User: Which surface does the binder cover on this thioesterase domain-containing protein from Saccharomycetales?

Target: MLISSDLIPEAHRVNHVGLGLLNSPKKINIGPLIFINPEKGEMYSFCRLNSNLVGTDGKIHNGVISTLMDESLCFCGFPKLPSKRGVTARLSINYHAKAAPDSMVMLVAKVTNHHNRKCVINGHIETYDEKSLKKPEVIADGECILVQPKWFKYFDWVHLF

Starting binder: SEREIMYRKVLNLRNSVRMLKDALEFFVGQGWIYLPVYTGKTAEEQDRVLEEQIRILDEMLEELDN

Predicted structure:
């Protein structure tokens, strides 16, 4: 739902923020590359955010950061749910810094708690510099409370895992 | 200057391609699910995709280093 173009019909990709709007050639130049380990409940995502995603201050708009966080934390948590799908019940985000346009970001996510139809995921987005001598800068961190409604077990969802 | 801005943009792109290659190299063979291409692929099929993407990024890096 969030990331792979093979999971969303072509007609809907333009309107899906994670695949259509953010993945167009003018908005995300390279990536996203997503690695997920369902057994560990861990996920890494790498993408480059081009200048078309800036707000009025010339930096990457916080709405973009928030969308990446919401979709990525949910996606990281899906494997822990019985139906492998859920809805965001709460999303909390702390913004620490702004990302420059045409920068690479790495999103790191981890399931920190889960039980039955509820999953808690924590993560952060940081800038990534090829030179190992500079510290990465944390752009934002967040927590998602992901919940599978009881009726989801009656639906035939696309298998991600 | 315009020339300095151009060089910084090329360097920025090269750094980005390098980071993606490093990430692919780190994750290949570790059994993580790689999602930009397919769900449902075997670990071997995914590793082949990762290795091909690494090769493409290497070619881009060589072009950007000129």
């Amino acid at each position: 739902m969030l990331i792979s173009s093979d999971l969303i019909p072509e007609a809907h990709r333009v309107n899906h923020v994670g695949l259509g709007l953010l993945n167009s050639p003018k908005k995300i130049n390279i990536g996203p590359l997503i690695f997920i380990n369902p057994e560990k409940g861990e996920m890494y995502s790498f993408c480059r955010l081009n200048s078309n995603l800036v707000g009025t201050d010339g930096k990457i708009h916080n709405g973009v950061i928030s969308t990446l966080m919401d979709e990525s934390l949910c996606f990281c948590g899906f494997p822990k749910l019985p139906s492998k799908r859920g809805v965001t019940a709460r999303l909390s985000i702390n913004y620490h810094a702004k990302a420059a346009p045409d920068s690479m970001v790495m999103l790191v996510a981890k399931v920190t708690n889960h039980h039955n139809r509820k999953c808690v995921i924590n993560g952060h987005i940081e800038t990534y510099d090829e030179k190992s001598l500079k510290k990465p800068e944390v752009i934002a961190d967040g927590e998602c409370i992901l919940v599978q409604p009881k009726w989801f077990k009656y639906f035939d969802w696309v298998h991600l895992f | 200057s315009e020339r300095e801005i151009m060089y910084r943009k090329v360097l920025n792109l090269r750094n980005s391609v390098r980071m993606l290659k490093d990430a692919l190299e780190f994750f290949v063979g570790q059994g993580w699910i790689y999602l930009p291409v397919y769900t449902g692929k075997t670990a071997e099929e995914q590793d082949r995709v990762l290795e091909e993407q690494i090769r493409i990024l290497d070619e881009m890096l060589e072009e950007l280093d000129n």

Advisor: It covers a largely hydrophobic patch of target strands, including L33 to N37, Y44, F46, R48 and M104. The binder lays its first helix across them and runs a loop alongside. All structures and effects on binding here are computed, not measured.

User: The first mutant combines M19→K, L20→E and P36→F. Binder M19 touches target M104 and Y128, L20 meets target I30, L33 and M104, and P36 grazes target P32 to I34. What happens?

Advisor: Together they are predicted to impair binding severely. No reliable placement emerges. Charges on a greasy contact face may be costly, but no edit is isolated.

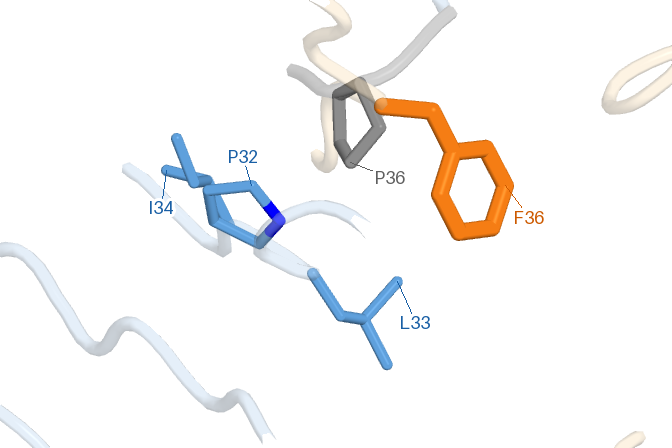
P36→F near target P32, L33 and I34, with the old side chain gray, the new one orange and target residues blue. Dashes in these pictures mark polar contacts in a single prediction; only those that persist from model to model count as bonds in the text.

User: What about N12→K, R18→N and I33→F? Binder N12 hydrogen-bonds to target R48 and the D102 backbone, R18 has no steady partner, and I33 pairs backbones with target I36 and touches P38.

Advisor: This set is predicted to impair binding. The binder's position becomes uncertain. Lysine might repel target R48, though the other edits could also be responsible.

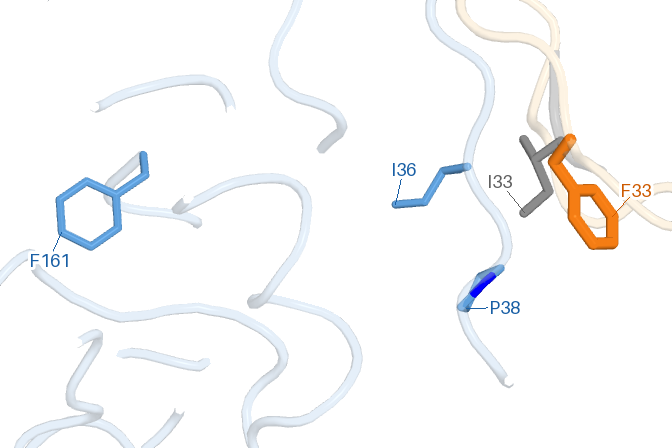
I33→F beside target I36 and P38.

User: And M19→Q alone, replacing the binder methionine against target M104 and Y128?

Advisor: It is predicted to impair binding. There is no dependable structure to inspect, but this design may rely on methionine's nonpolar contact.

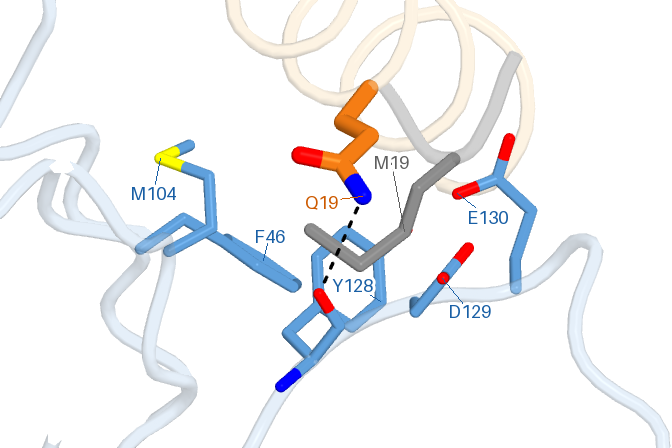
M19→Q among target M104, Y128 and E130.

User: Y34→P changes a binder loop residue resting on target L33 and F35. How does it fare?

Advisor: Proline is predicted to impair binding. The complex is unresolved. Plausibly, it removes useful aromatic contact and constrains a loop whose neighboring residues pair with the target's backbone.

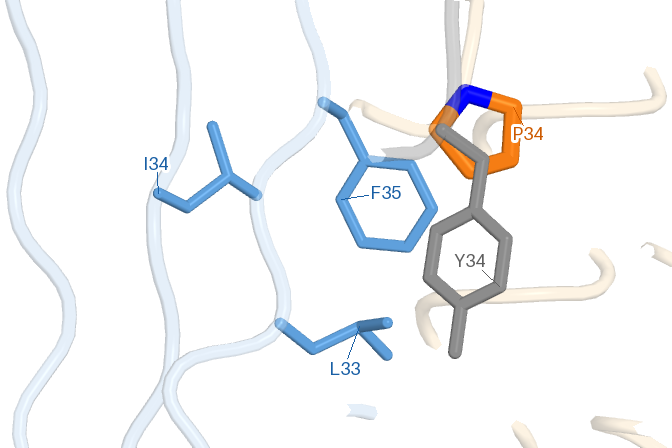
Y34→P beside target L33, I34 and F35.

User: In the first helix, binder S16 touches target M104. What does S16→Y do?

Advisor: Predicted binding stays about level, so the starting design remains the current lead. Tyrosine reaches target I30, C47, R48 and M104 and hydrogen-bonds to the I30 backbone. The binder moves and its L20 loses target M104, perhaps offsetting the gains.

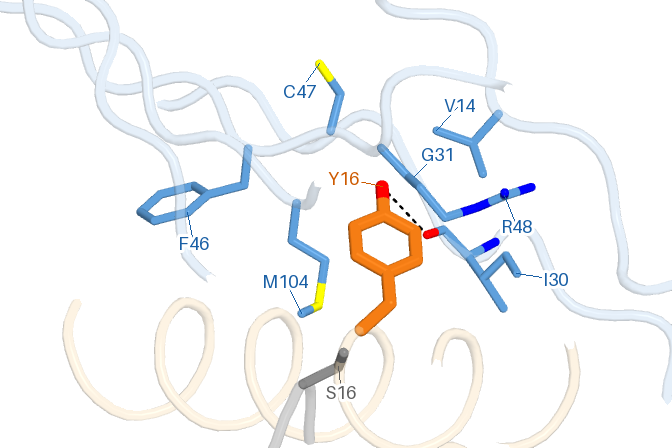
S16→Y among target I30, C47, R48 and M104.

User: Binder L35 pairs backbones with target I34 and nestles against I34, I36 and F75. What about L35→H?

Advisor: Histidine is predicted to impair binding. No trustworthy arrangement appears. A polar ring probably suits these hydrophobic neighbors less well than leucine.

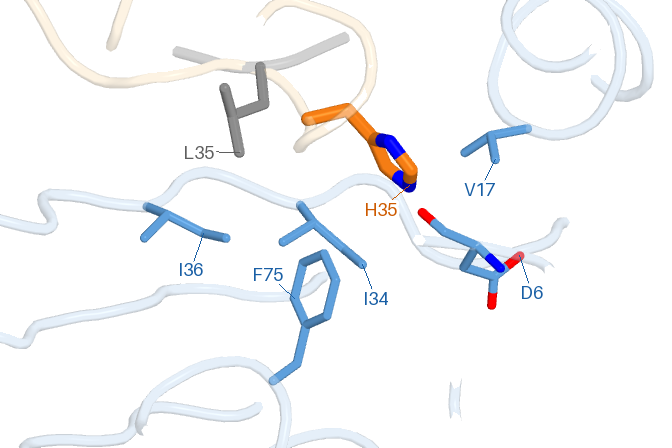
L35→H near target I34, I36 and F75.

User: What if M19→K comes alone, at the binder's contact with target M104 and Y128?

Advisor: That edit is predicted to impair binding. The binder cannot be placed reliably. As with glutamine, losing nonpolar contact may hurt this design.

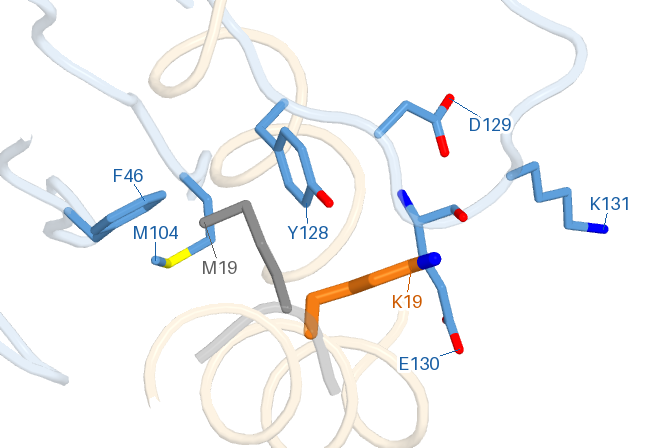
M19→K laid onto the earlier design's pose, near target M104, Y128 and E130.

User: Binder F27 sits against target F35, Y44 and F46. What comes of F27→M?

Advisor: It is predicted to improve binding greatly, and this mutant becomes the current lead. Methionine keeps the same aromatic partners while the binder resettles. Binder L13 gains target I28, M19 gains E130 and L20 gains F46, while L24 loses target L33. A flexible chain may fit among those rings better than a rigid one.

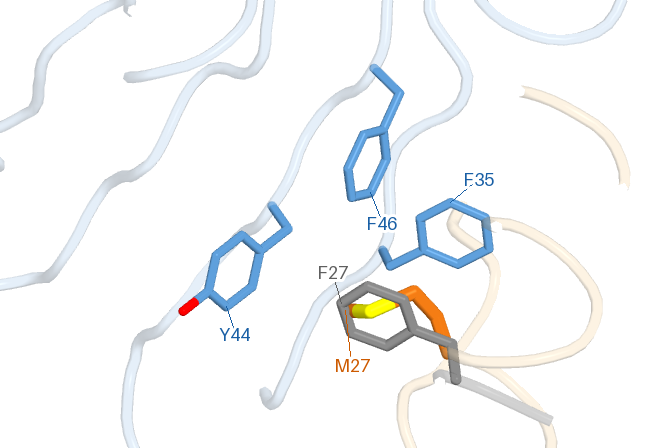
F27→M against target F35, Y44 and F46.

User: With M27 in place, binder M19 touches target M104, Y128, D129 and E130. How does M19→Q do here?

Advisor: Here it is predicted to impair binding sharply. No credible placement results, suggesting that this lead also depends on methionine's contacts.

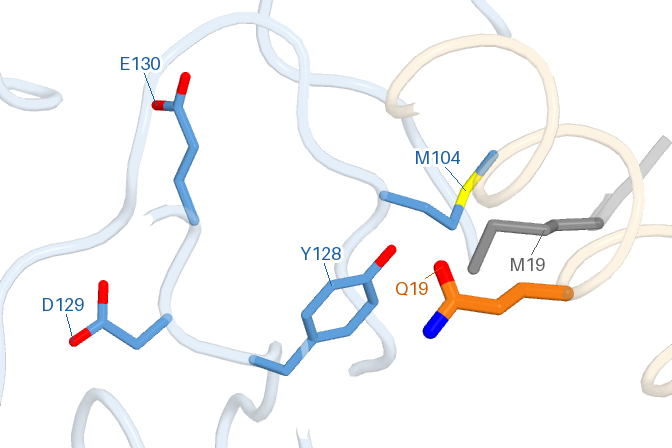
M19→Q near target M104, Y128, D129 and E130.

User: Binder D22 lies near target E130, and both are negative. What about D22→R?

Advisor: The reversal is predicted to impair binding heavily. The complex becomes uncertain, and the contacts don't explain why, since opposite charges should attract.

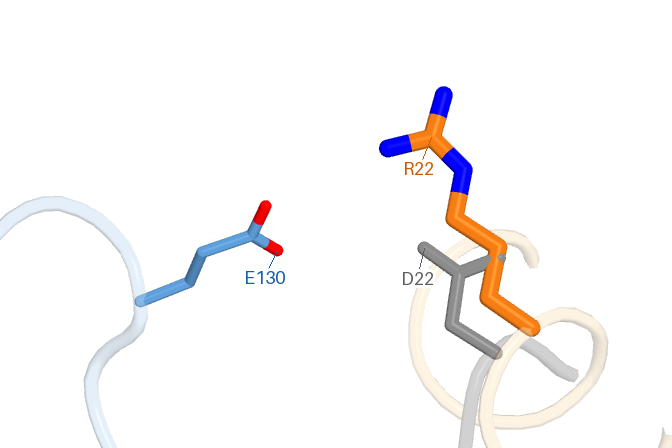
D22→R laid onto the earlier design's pose, near target E130.

User: On the second helix, binder Q53 touches target L33. What does Q53→V do?

Advisor: Valine is predicted to impair binding substantially. Without a reliable structure the cause is unclear, but it is shorter and less favorable in helices than glutamine.

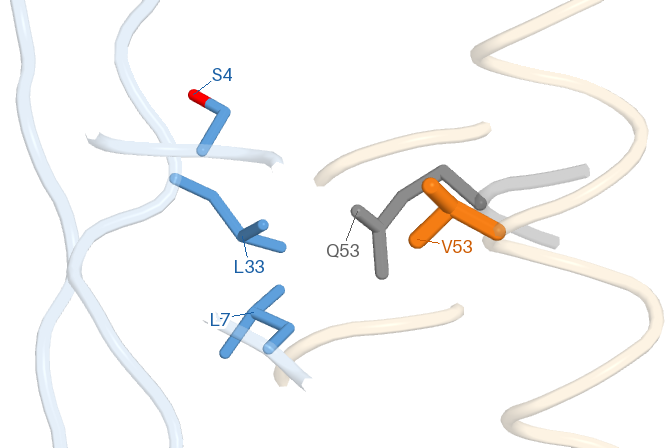
Q53→V laid onto the earlier design's pose, near target L33.

User: In the current lead, binder S16 hydrogen-bonds to target R48 and touches M104. And S16→M?

Advisor: This mutant is predicted to impair binding markedly. Methionine touches target R48, S103 and M104, but serine's hydrogen bond disappears. As the binder shifts, its N12 loses its bonds to target R48 and D102. Tyrosine was tolerated earlier, so lost polar contacts seem a likelier cause than bulk alone.

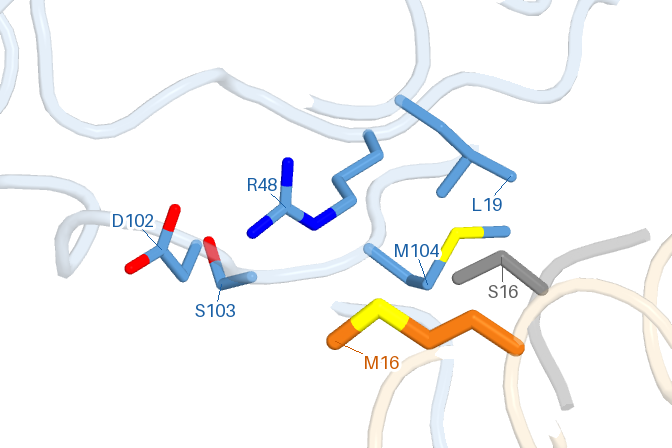
S16→M among target R48, S103 and M104.

User: Consider L13→F, L20→V and Y34→T. Binder L13 touches target I28 and R48, L20 meets target I30, L33, F46 and M104, and Y34 rests on target L33 and F35.

Advisor: The combination is predicted to impair binding by a wide margin. Phenylalanine adds target I30, but valine loses F46 and M104, and threonine loses L33. Binder N12 also gives up its hydrogen bonds. Thinner hydrophobic contact may be the cost, though blame cannot be assigned to one edit.

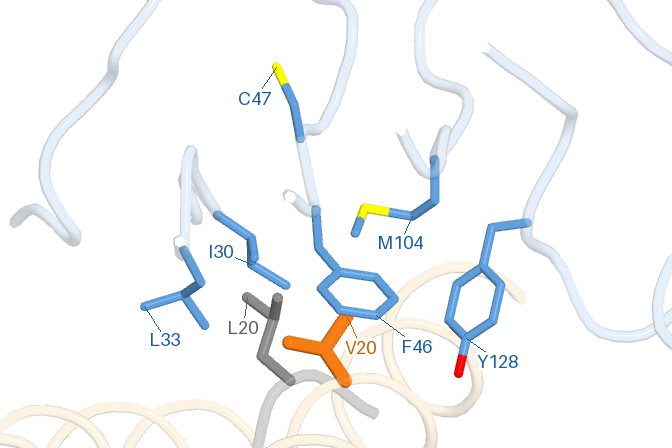
L20→V near target I30, L33, F46 and M104.

User: What about M19→Q, L24→T and W32→Y? Binder M19 touches target M104 and Y128 to E130, L24 meets target F35, and W32 spans target F35 to N37 and E42 to Y44.

Advisor: Together they are predicted to improve binding, and all three enter the current lead. Glutamine keeps target M104 and hydrogen-bonds to the E130 backbone, threonine keeps F35, and tyrosine hydrogen-bonds to E42. With the binder repositioned, its V28 reaches target F35 and V37 reaches F75. The new bonds may help, but no edit earns individual credit. Glutamine's effect appears to depend on the accompanying edits.

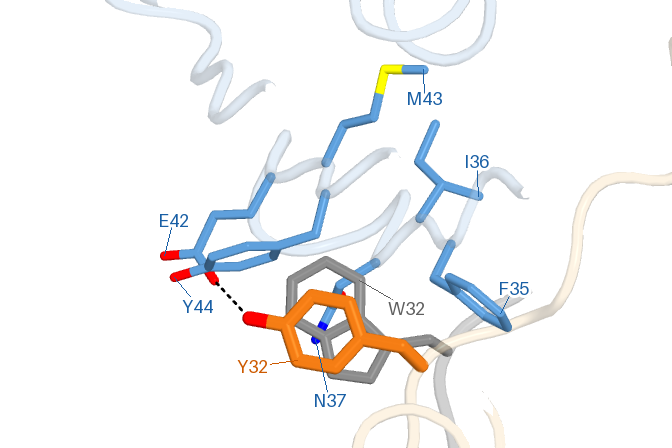
W32→Y among target F35, N37, E42 and Y44.

User: How do Y7→R, D22→R and K41→R fare? Binder D22 now touches target E130, while Y7 and K41 have no steady partners.

Advisor: They are predicted to leave binding essentially unchanged, so the current lead stands. Binder R22 forms a salt bridge with target E130, and the other new arginines find no lasting contact. An exposed bridge may be worth little, and the contacts don't explain why R22 is tolerated only here.

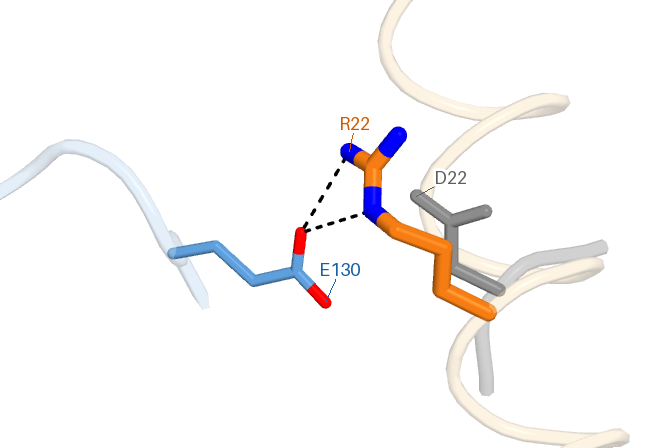
D22→R beside target E130.

User: And K41→R alone, at that binder loop position with no steady partner?

Advisor: Little change in binding is predicted, and the edit is not kept. Arginine only brushes target N29, probably too lightly to matter.

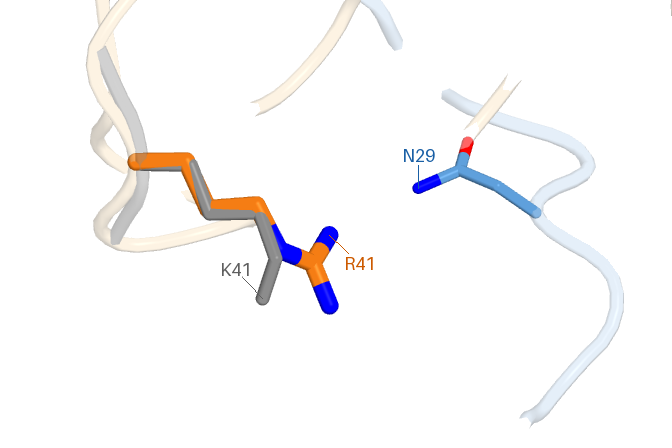
K41→R near target N29.

User: Which design is best overall?

Advisor: The one carrying F27→M, M19→Q, L24→T and W32→Y. It is predicted to improve binding greatly over the start, and its interface is modelled with confidence.

Final binder: SEREIMYRKVLNLRNSVRQLKDATEFMVGQGYIYLPVYTGKTAEEQDRVLEEQIRILDEMLEELDN

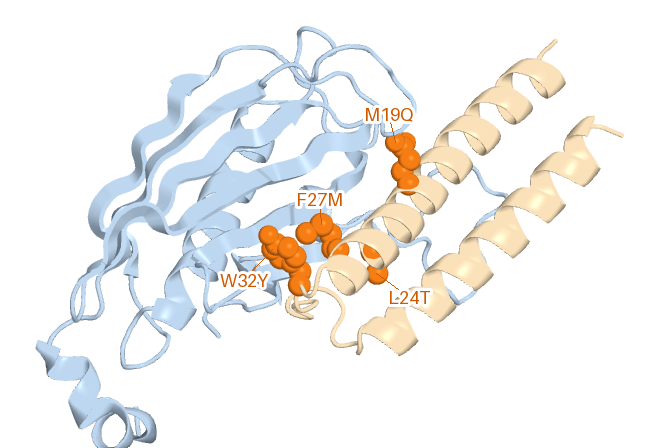
The whole final complex, with the target pale blue, the binder pale orange and side chains that differ from the start as orange spheres.

User: What does this target want from a binder?

Advisor: The predictions favor a hydrophobic center, with flexible methionine at binder position 27 against target F35, Y44 and F46, and leucine at 20 against target I30, L33, F46 and M104. In the binder's loop, they favor backbone pairing through I33 and L35, an aromatic at 34, and leucine at 35 facing target F75.

Around that center, they favor hydrogen bonds from binder N12 and S16 to target R48, and from binder Y32 to target E42, with glutamine kept at binder position 53. Binder position 19 prefers methionine when edited alone, with glutamine favored only alongside T24 and Y32.

They argue against binder M16, K19, P34, H35 and V53, and probably against shrinking or charging L20. Arginine at binder position 22 brings no predicted gain, even when it pairs with target E130.